Client: The target is the twitching motility protein PilT from Oscillospiraceae, possibly a single domain of it: MLQLIAGSKGTGKTKKIVGQAKAAVSQTDGKVAFIEKGAELTYDLPHDVRLFNTDDYDIGGAEAFYGFLAGIAASDYDVKHIFVDSVVKIVGDNTALVTEFVEKVDRLARKQEIEIVMTLSRDASEFSENINRFIVTNLA

The starting nanobody, numbered sequentially along its chain, is: QVQLVESGGGLVQPRGSLRLSCAASGFTSSIFTMSWYRQAPGKEREMVSTIILSFGGTNYSDSVKGRFTISRDNAKNTVYLHMNSLKPEDTAVYYCNADYKYGSPWGQGTQVTVSS

Computed backbone of the complex, before any changes:
Amino acid sequence: MLQLIAGSKGTGKTKKIVGQAKAAVSQTDGKVAFIEKGAELTYDLPHDVRLFNTDDYDIGGAEAFYGFLAGIAASDYDVKHIFVDSVVKIVGDNTALVTEFVEKVDRLARKQEIEIVMTLSRDASEFSENINRFIVTNLA
Amino acid sequence: QVQLVESGGGLVQPRGSLRLSCAASGFTSSIFTMSWYRQAPGKEREMVSTIILSFGGTNYSDSVKGRFTISRDNAKNTVYLHMNSLKPEDTAVYYCNADYKYGSPWGQGTQVTVSS
């Protein structure tokens, strides 16, 4: 299923999601993927986390990023956890497109039995119920 | 309303053990993670351990790996920190933190003192 960590810039979302990726590695018998834009987390994650930089594949926009996530799930059924830091950097901040994207990702996660966690660099009050229902925490 | 209550702190000799408890009450949504932090005098608060409540995954700071174990009571919103092989450097106020839909509240803390 899809879970979202919301919060304004500087509220510690990246540290939280990195910690959760480390916790997943310690518990899962499957594989853990971590996706970011740029290479800022190269040295912050254990080597048994597969780190993806979307810039290496020219991935941008909601449709392209959804296809990327679906491709990861389709190519390796041992993937049980996917973490995405700062998803708005990848898909853009158009609220309608972000809403459609998170709904599609939740359906993918449920069908493939993958735990997907993403950070949103906005306070939860900025989103409608269609996004807020996926928010598991809002950092201040 | 929303409360995190730590207990189990105290004075202990080096190489001793303690078990801290953090009981959560009044939460209006599921708790996503619970964590232990600590703060020694004159130092910044630092992460000690985290547990993701949905599947039980745990993370530890390097300074406590192999000595401390975080666990949960599945029947309660309660987490424990089992501290073994305690050192004077572990002396700090230990704080419980929980991430839930509406924020990340803190407990009031419990003092752990490791004397020589």

Where does it sit?

Consultant: Against target helices bearing Lys16, Gln20, Ala23, Ala24 and Gln27, strands bearing Gln3, Ile5 and His81, and the stretch from Asn132 to Leu139. The binder's CDR2 lies along the helical face, CDR1 contributes Phe32, and CDR3 reaches Lys16 and that final stretch. Every structure and outcome here reflects a model's prediction of the interface, with nothing measured in a laboratory.

Client: What does p.Gly57Leu do? This CDR2 glycine only grazes target Ala23, Ser26 and Gln27.

Consultant: It comes out behind in the prediction. Leu57 settles against target Ala23, Ala24 and Gln27, but binder Ile52 loses Ala23, and Phe55 leaves Ala24 and Gln27 for Gln3 and Glu115. The leucine seems to compete with its neighbors for one surface.

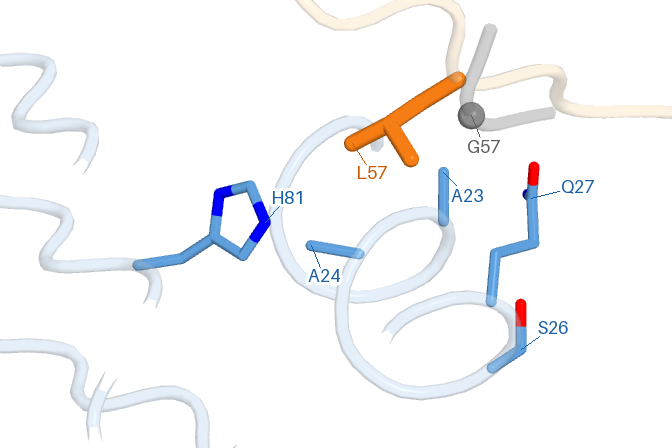
p.Gly57Leu near target Ala23, Ala24 and Gln27, with the old side chain gray, the new one orange and target residues blue. Throughout, dashed lines are the polar contacts of just the one model drawn; the text follows the consensus of the predictions, so the two can differ.

Client: And p.Ile52Val+p.Gly57Ser? Ile52, also in CDR2, rests on target Gln20 and Ala23, with Gly57 skimming the same helix.

Consultant: That candidate is far inferior by the score, with no reliable placement on the target. Shortening residue 52 may weaken the packing, but the serine could also be responsible.

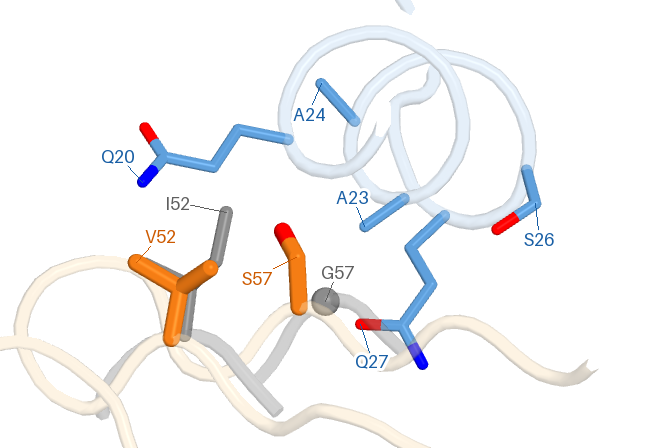
p.Ile52Val+p.Gly57Ser beside target Gln20, Ala23 and Gln27.

Client: What about p.Phe55Asn? The CDR2 ring lies against target Ala24, Gln27 and His81.

Consultant: It comes out about level, and the baseline stays. Asn55 touches only Gln27, and binder Phe32 loses target Ile5. Apparently the ring contributes less than its contacts suggest.

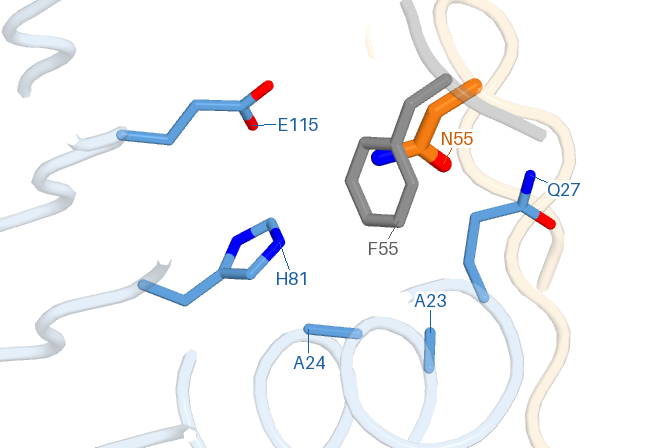
p.Phe55Asn near target Ala24, Gln27 and His81.

Client: Take p.Asp99Leu. In CDR3, Asp99 forms a salt bridge with target Lys16 and touches Thr137.

Consultant: It falls far behind in the prediction, and its position becomes uncertain. Leucine is similar in size but uncharged, so the likely cost is leaving the lysine without its partner.

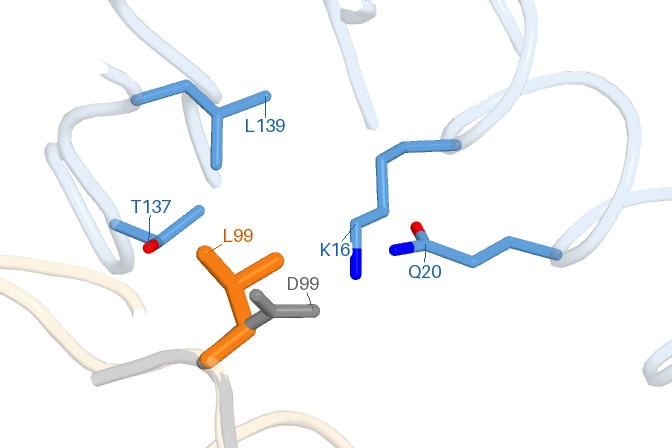
p.Asp99Leu overlaid on the baseline's pose, near target Lys16 and Thr137.

Client: How does p.Phe55Met+p.Gly57Leu fare? Phe55 covers target Ala24, Gln27 and His81, while Gly57 hardly reaches the helix.

Consultant: The pair is superior by the score and becomes the baseline. Leu57 takes Ala24 and Gln27, and Met55 reaches target Glu115 and Val117. Binder Ser54 gains a hydrogen bond to Gln3, and Thr58 shifts its backbone bond from Ser26 to Gln27. Since Leu57 alone came out behind, flexible methionine probably accommodates it better than the rigid ring does.

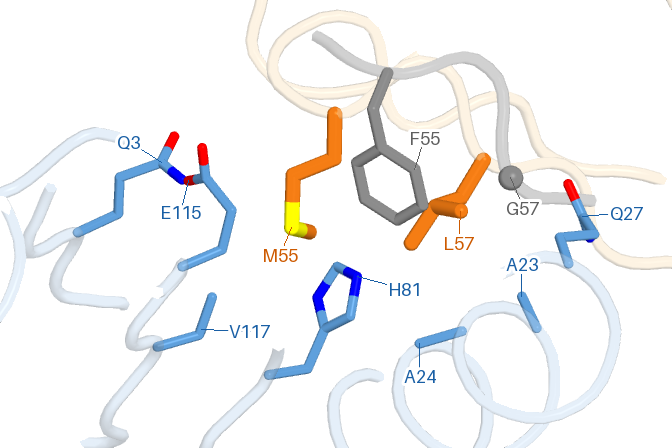
p.Phe55Met+p.Gly57Leu among target Ala24, Gln27, Glu115 and Val117.

Client: Consider p.Leu57Pro+p.Tyr100His. Leu57 sits on target Ala24 and Gln27, and CDR3's Tyr100 hydrogen-bonds to Thr137 through its backbone.

Consultant: The prediction puts it far behind, without a dependable binding geometry. Proline could distort CDR2 and give up the leucine's packing, though the histidine's share is unknown.

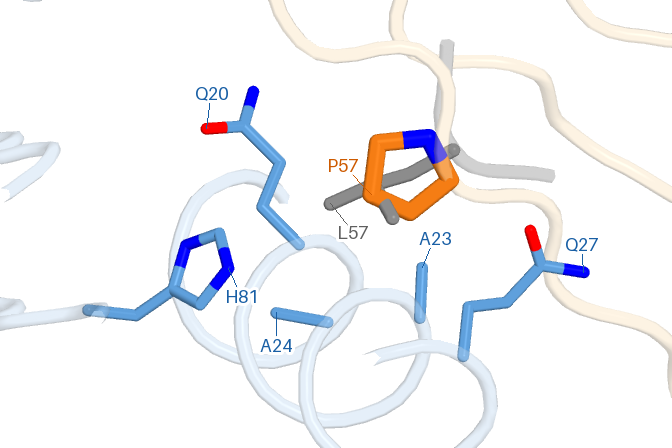
p.Leu57Pro near target Ala23, Ala24 and Gln27.

Client: What of p.Gly103Gln? That CDR3 glycine just brushes target Thr137 and Asn138.

Consultant: It is far inferior by the score, and no trustworthy complex emerges. Such light contacts don't explain that. The loop may need glycine's backbone freedom or lack room for a side chain.

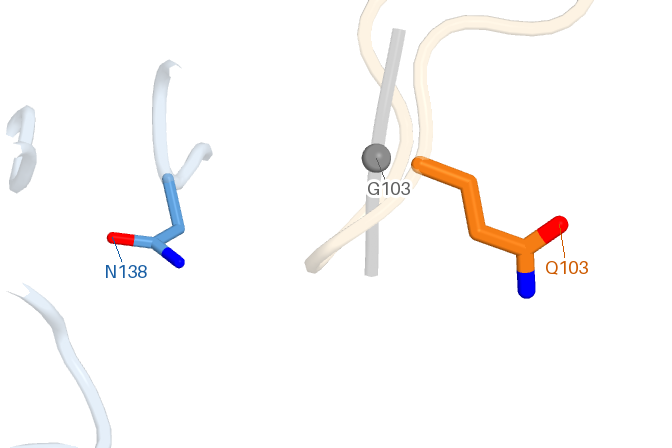
p.Gly103Gln beside target Asn138.

Client: And p.Ser54Leu+p.Ser104Phe? Ser54 in CDR2 hydrogen-bonds to target Gln3, and Ser104 in CDR3 lightly touches Thr137 and Leu139.

Consultant: This candidate comes out far behind, with its docking unresolved. Leucine has no hydroxyl for hydrogen bonding, and phenylalanine may crowd the target loop. Either could be the cause.

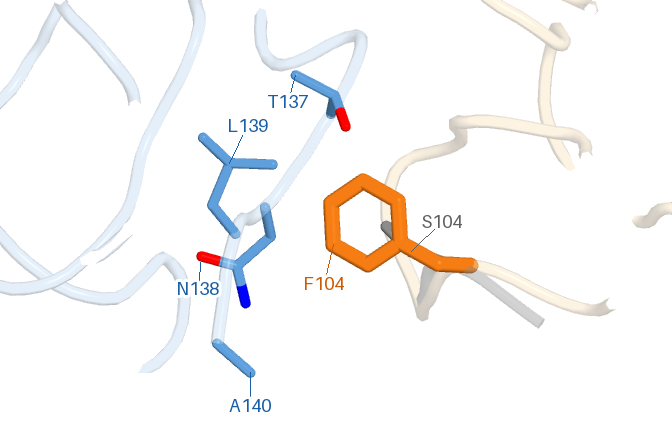
p.Ser104Phe near target Thr137, Asn138 and Leu139.

Client: What happens with p.Ile52Phe? In the baseline, Ile52 leans only on target Gln20.

Consultant: It comes out ahead in the prediction and is carried forward. Phe52 spans target Lys16, Gly19 and Gln20. Glycine leaves an opening on the helix that a flat ring plausibly fills, flanked by its neighbors' nonpolar carbons. Binder Met55 also gains His81 and Asp99 gains Leu139, although Ser54's bond to Gln3 disappears.

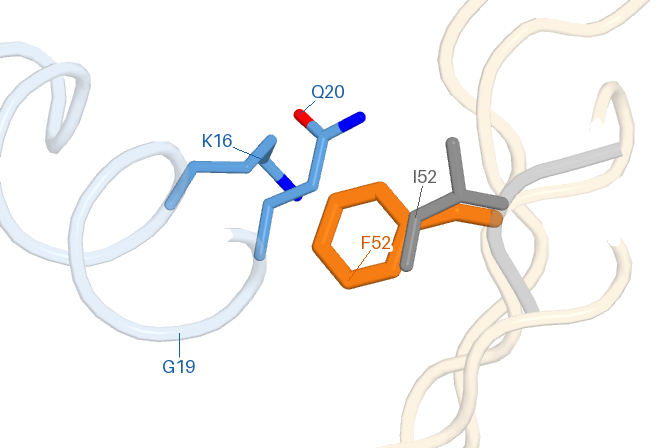
p.Ile52Phe against target Lys16, Gly19 and Gln20.

Client: How about p.Thr33Leu+p.Phe52Ile? Thr33 in CDR1 scarcely meets target Lys16, while Phe52 covers Lys16, Gly19 and Gln20.

Consultant: By the score it is far inferior. Ile52 keeps only Gln20, which Leu33 merely grazes, and the contacts of binder Met55 with His81 and Asp99 with Leu139 go. Undoing the previous gain probably explains part of this, and bulk at 33 may add to it.

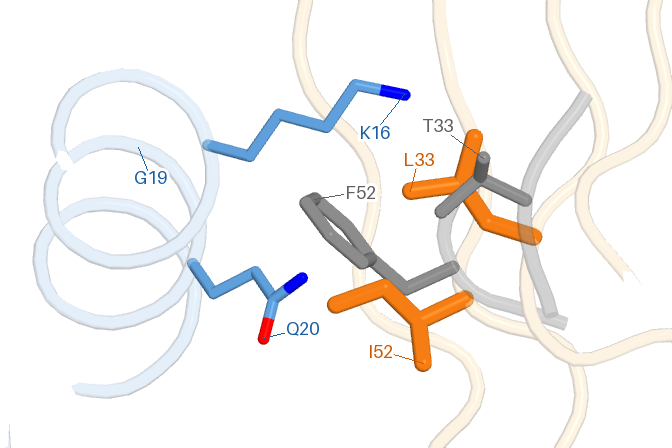
p.Thr33Leu+p.Phe52Ile near target Lys16, Gly19 and Gln20.

Client: What does p.Lys101Arg give? This CDR3 lysine hydrogen-bonds to the backbone of target Asn132, and its own backbone pairs with Val136.

Consultant: It lands far behind in the prediction. Yet Arg101 keeps both interactions, adding a salt bridge to target Glu129 and a bond to the Ile135 backbone. The contacts don't account for the result, a reminder that extra bonds need not improve a design.

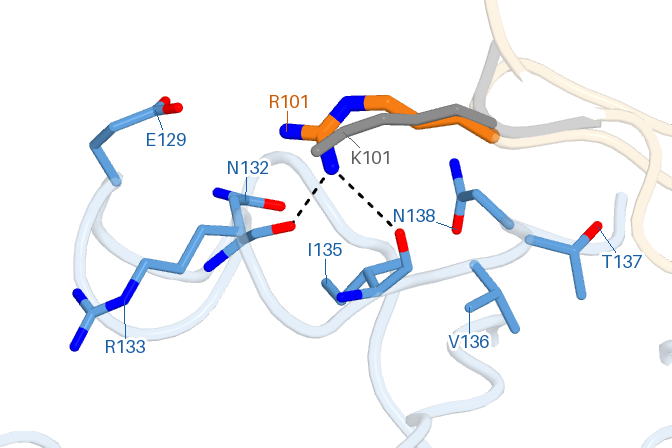
p.Lys101Arg among target Glu129, Asn132, Ile135 and Val136.

Client: And p.Leu57Asp+p.Tyr100Phe? Leu57 now rests on target Ala23 and Ala24, and Tyr100 retains its backbone bond to Thr137.

Consultant: The candidate is far inferior by the score and cannot be placed with confidence. A charge against two alanine methyl groups looks unfavorable, but losing the tyrosine hydroxyl might matter too.

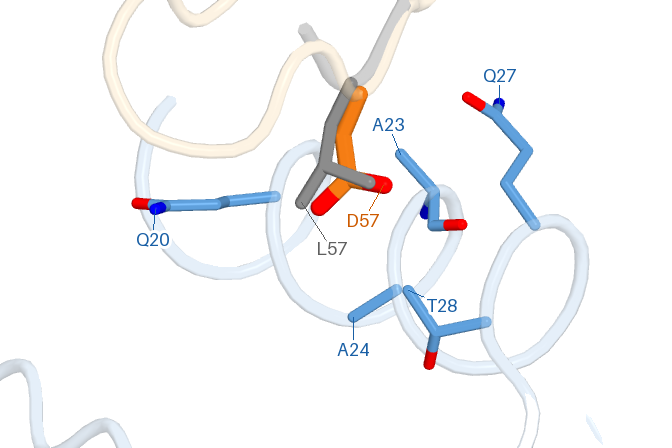
p.Leu57Asp overlaid on the baseline's pose, near target Ala23 and Ala24.

Client: Take p.Thr33Gly+p.Asp99Asn. Thr33 grazes target Lys16, while Asp99 pairs with its charge and touches Thr137 and Leu139.

Consultant: The prediction leaves it far behind, with no convincing arrangement on the target. Asparagine keeps the shape but drops the charge, which fits the result with Leu99. Glycine at 33 could also loosen the binder.

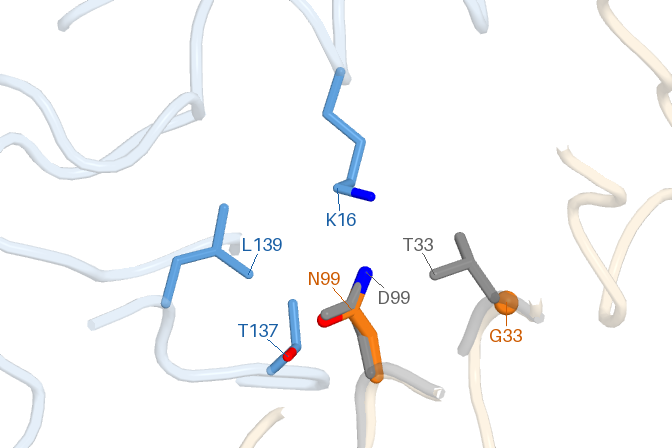
p.Thr33Gly+p.Asp99Asn overlaid on the baseline's pose, near target Lys16, Thr137 and Leu139.

Client: What about p.Phe52His+p.Tyr100Gln? Phe52 lies across target Lys16, Gly19 and Gln20, and Tyr100's backbone bonds to Thr137.

Consultant: It is far inferior by the score. Gln100 preserves the backbone bond. His52 keeps Gln20 and hydrogen-bonds to target Gln3 but leaves Lys16 and Gly19, while binder Asp99 loses Thr137 and Leu139. A smaller, polar ring may cover the helix poorly, although the two mutations can't be separated.

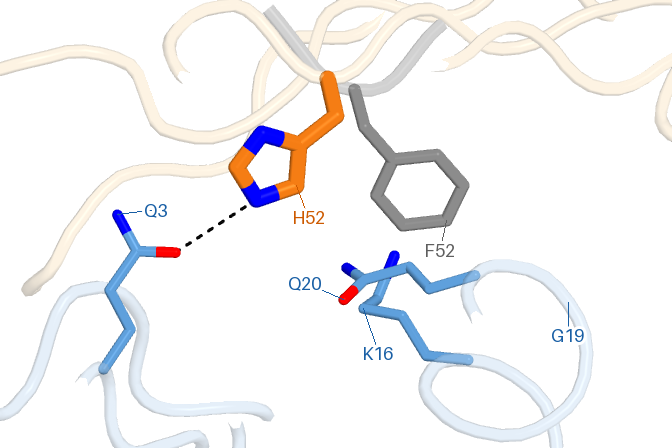
p.Phe52His near target Gln3, Lys16, Gly19 and Gln20.

Client: And p.Thr33Ala+p.Gly56Ala? Thr33 only skims target Lys16, as CDR2's Gly56 does Gln27.

Consultant: That comes out ahead in the prediction and becomes the baseline. Ala33 makes no consistent contact, and Ala56 still just brushes Gln27. Binder Lys101 gains a bond to the target's Ile135 backbone, while Met55 loses Glu115. The benefit may be indirect, through loop shape, and neither alanine can be credited alone.

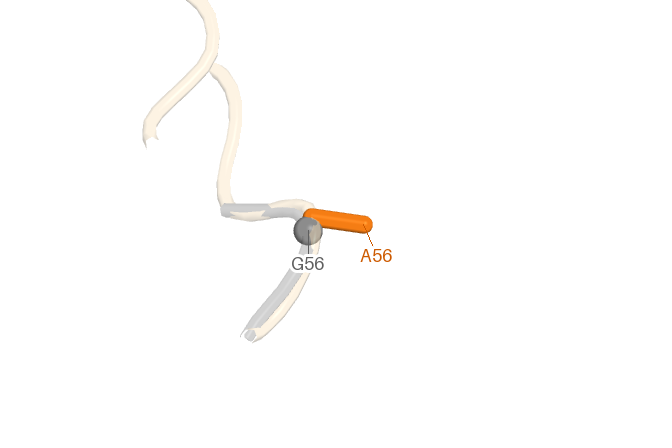
p.Gly56Ala, with no target residue close enough to be drawn.

Client: Which design is best overall?

Consultant: That last one, p.Thr33Ala+p.Ile52Phe+p.Phe55Met+p.Gly56Ala+p.Gly57Leu. It is far superior to the start by the score, with a confidently predicted interface, though real binding is unknown. Its sequence is: QVQLVESGGGLVQPRGSLRLSCAASGFTSSIFAMSWYRQAPGKEREMVSTIFLSMALTNYSDSVKGRFTISRDNAKNTVYLHMNSLKPEDTAVYYCNADYKYGSPWGQGTQVTVSS

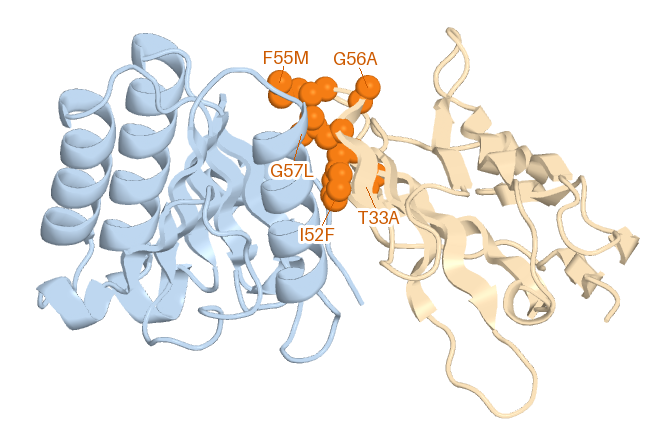
The final complex, with the target pale blue, the binder pale orange and side chains that differ from the start as orange spheres.

Client: So what does this target want from a binder?

Consultant: Along the helix, the predictions favor nonpolar coverage: binder Phe52 over target Lys16, Gly19 and Gln20, and Leu57 on Ala23 and Ala24, accompanied by flexible Met55 near His81. Binder Phe32, never varied, rests on target Ile5, Gln20, Val136 and Thr137. The best design has alanines at 33 and 56.

In CDR3, they favor a negative charge at 99 facing target Lys16, lysine at 101 bonding to the target's backbone, and glycine at 103. Tyr100 bonds to target Thr137 through its backbone and is safest kept, though it was never changed alone.

They disfavor Leu99, Arg101, Gln103, and Leu57 alongside Phe55. Less certainly, because these came in pairs, they argue against valine or histidine at 52, proline or aspartate at 57, leucine or glycine at 33, and bulky replacements for Ser54 and Ser104.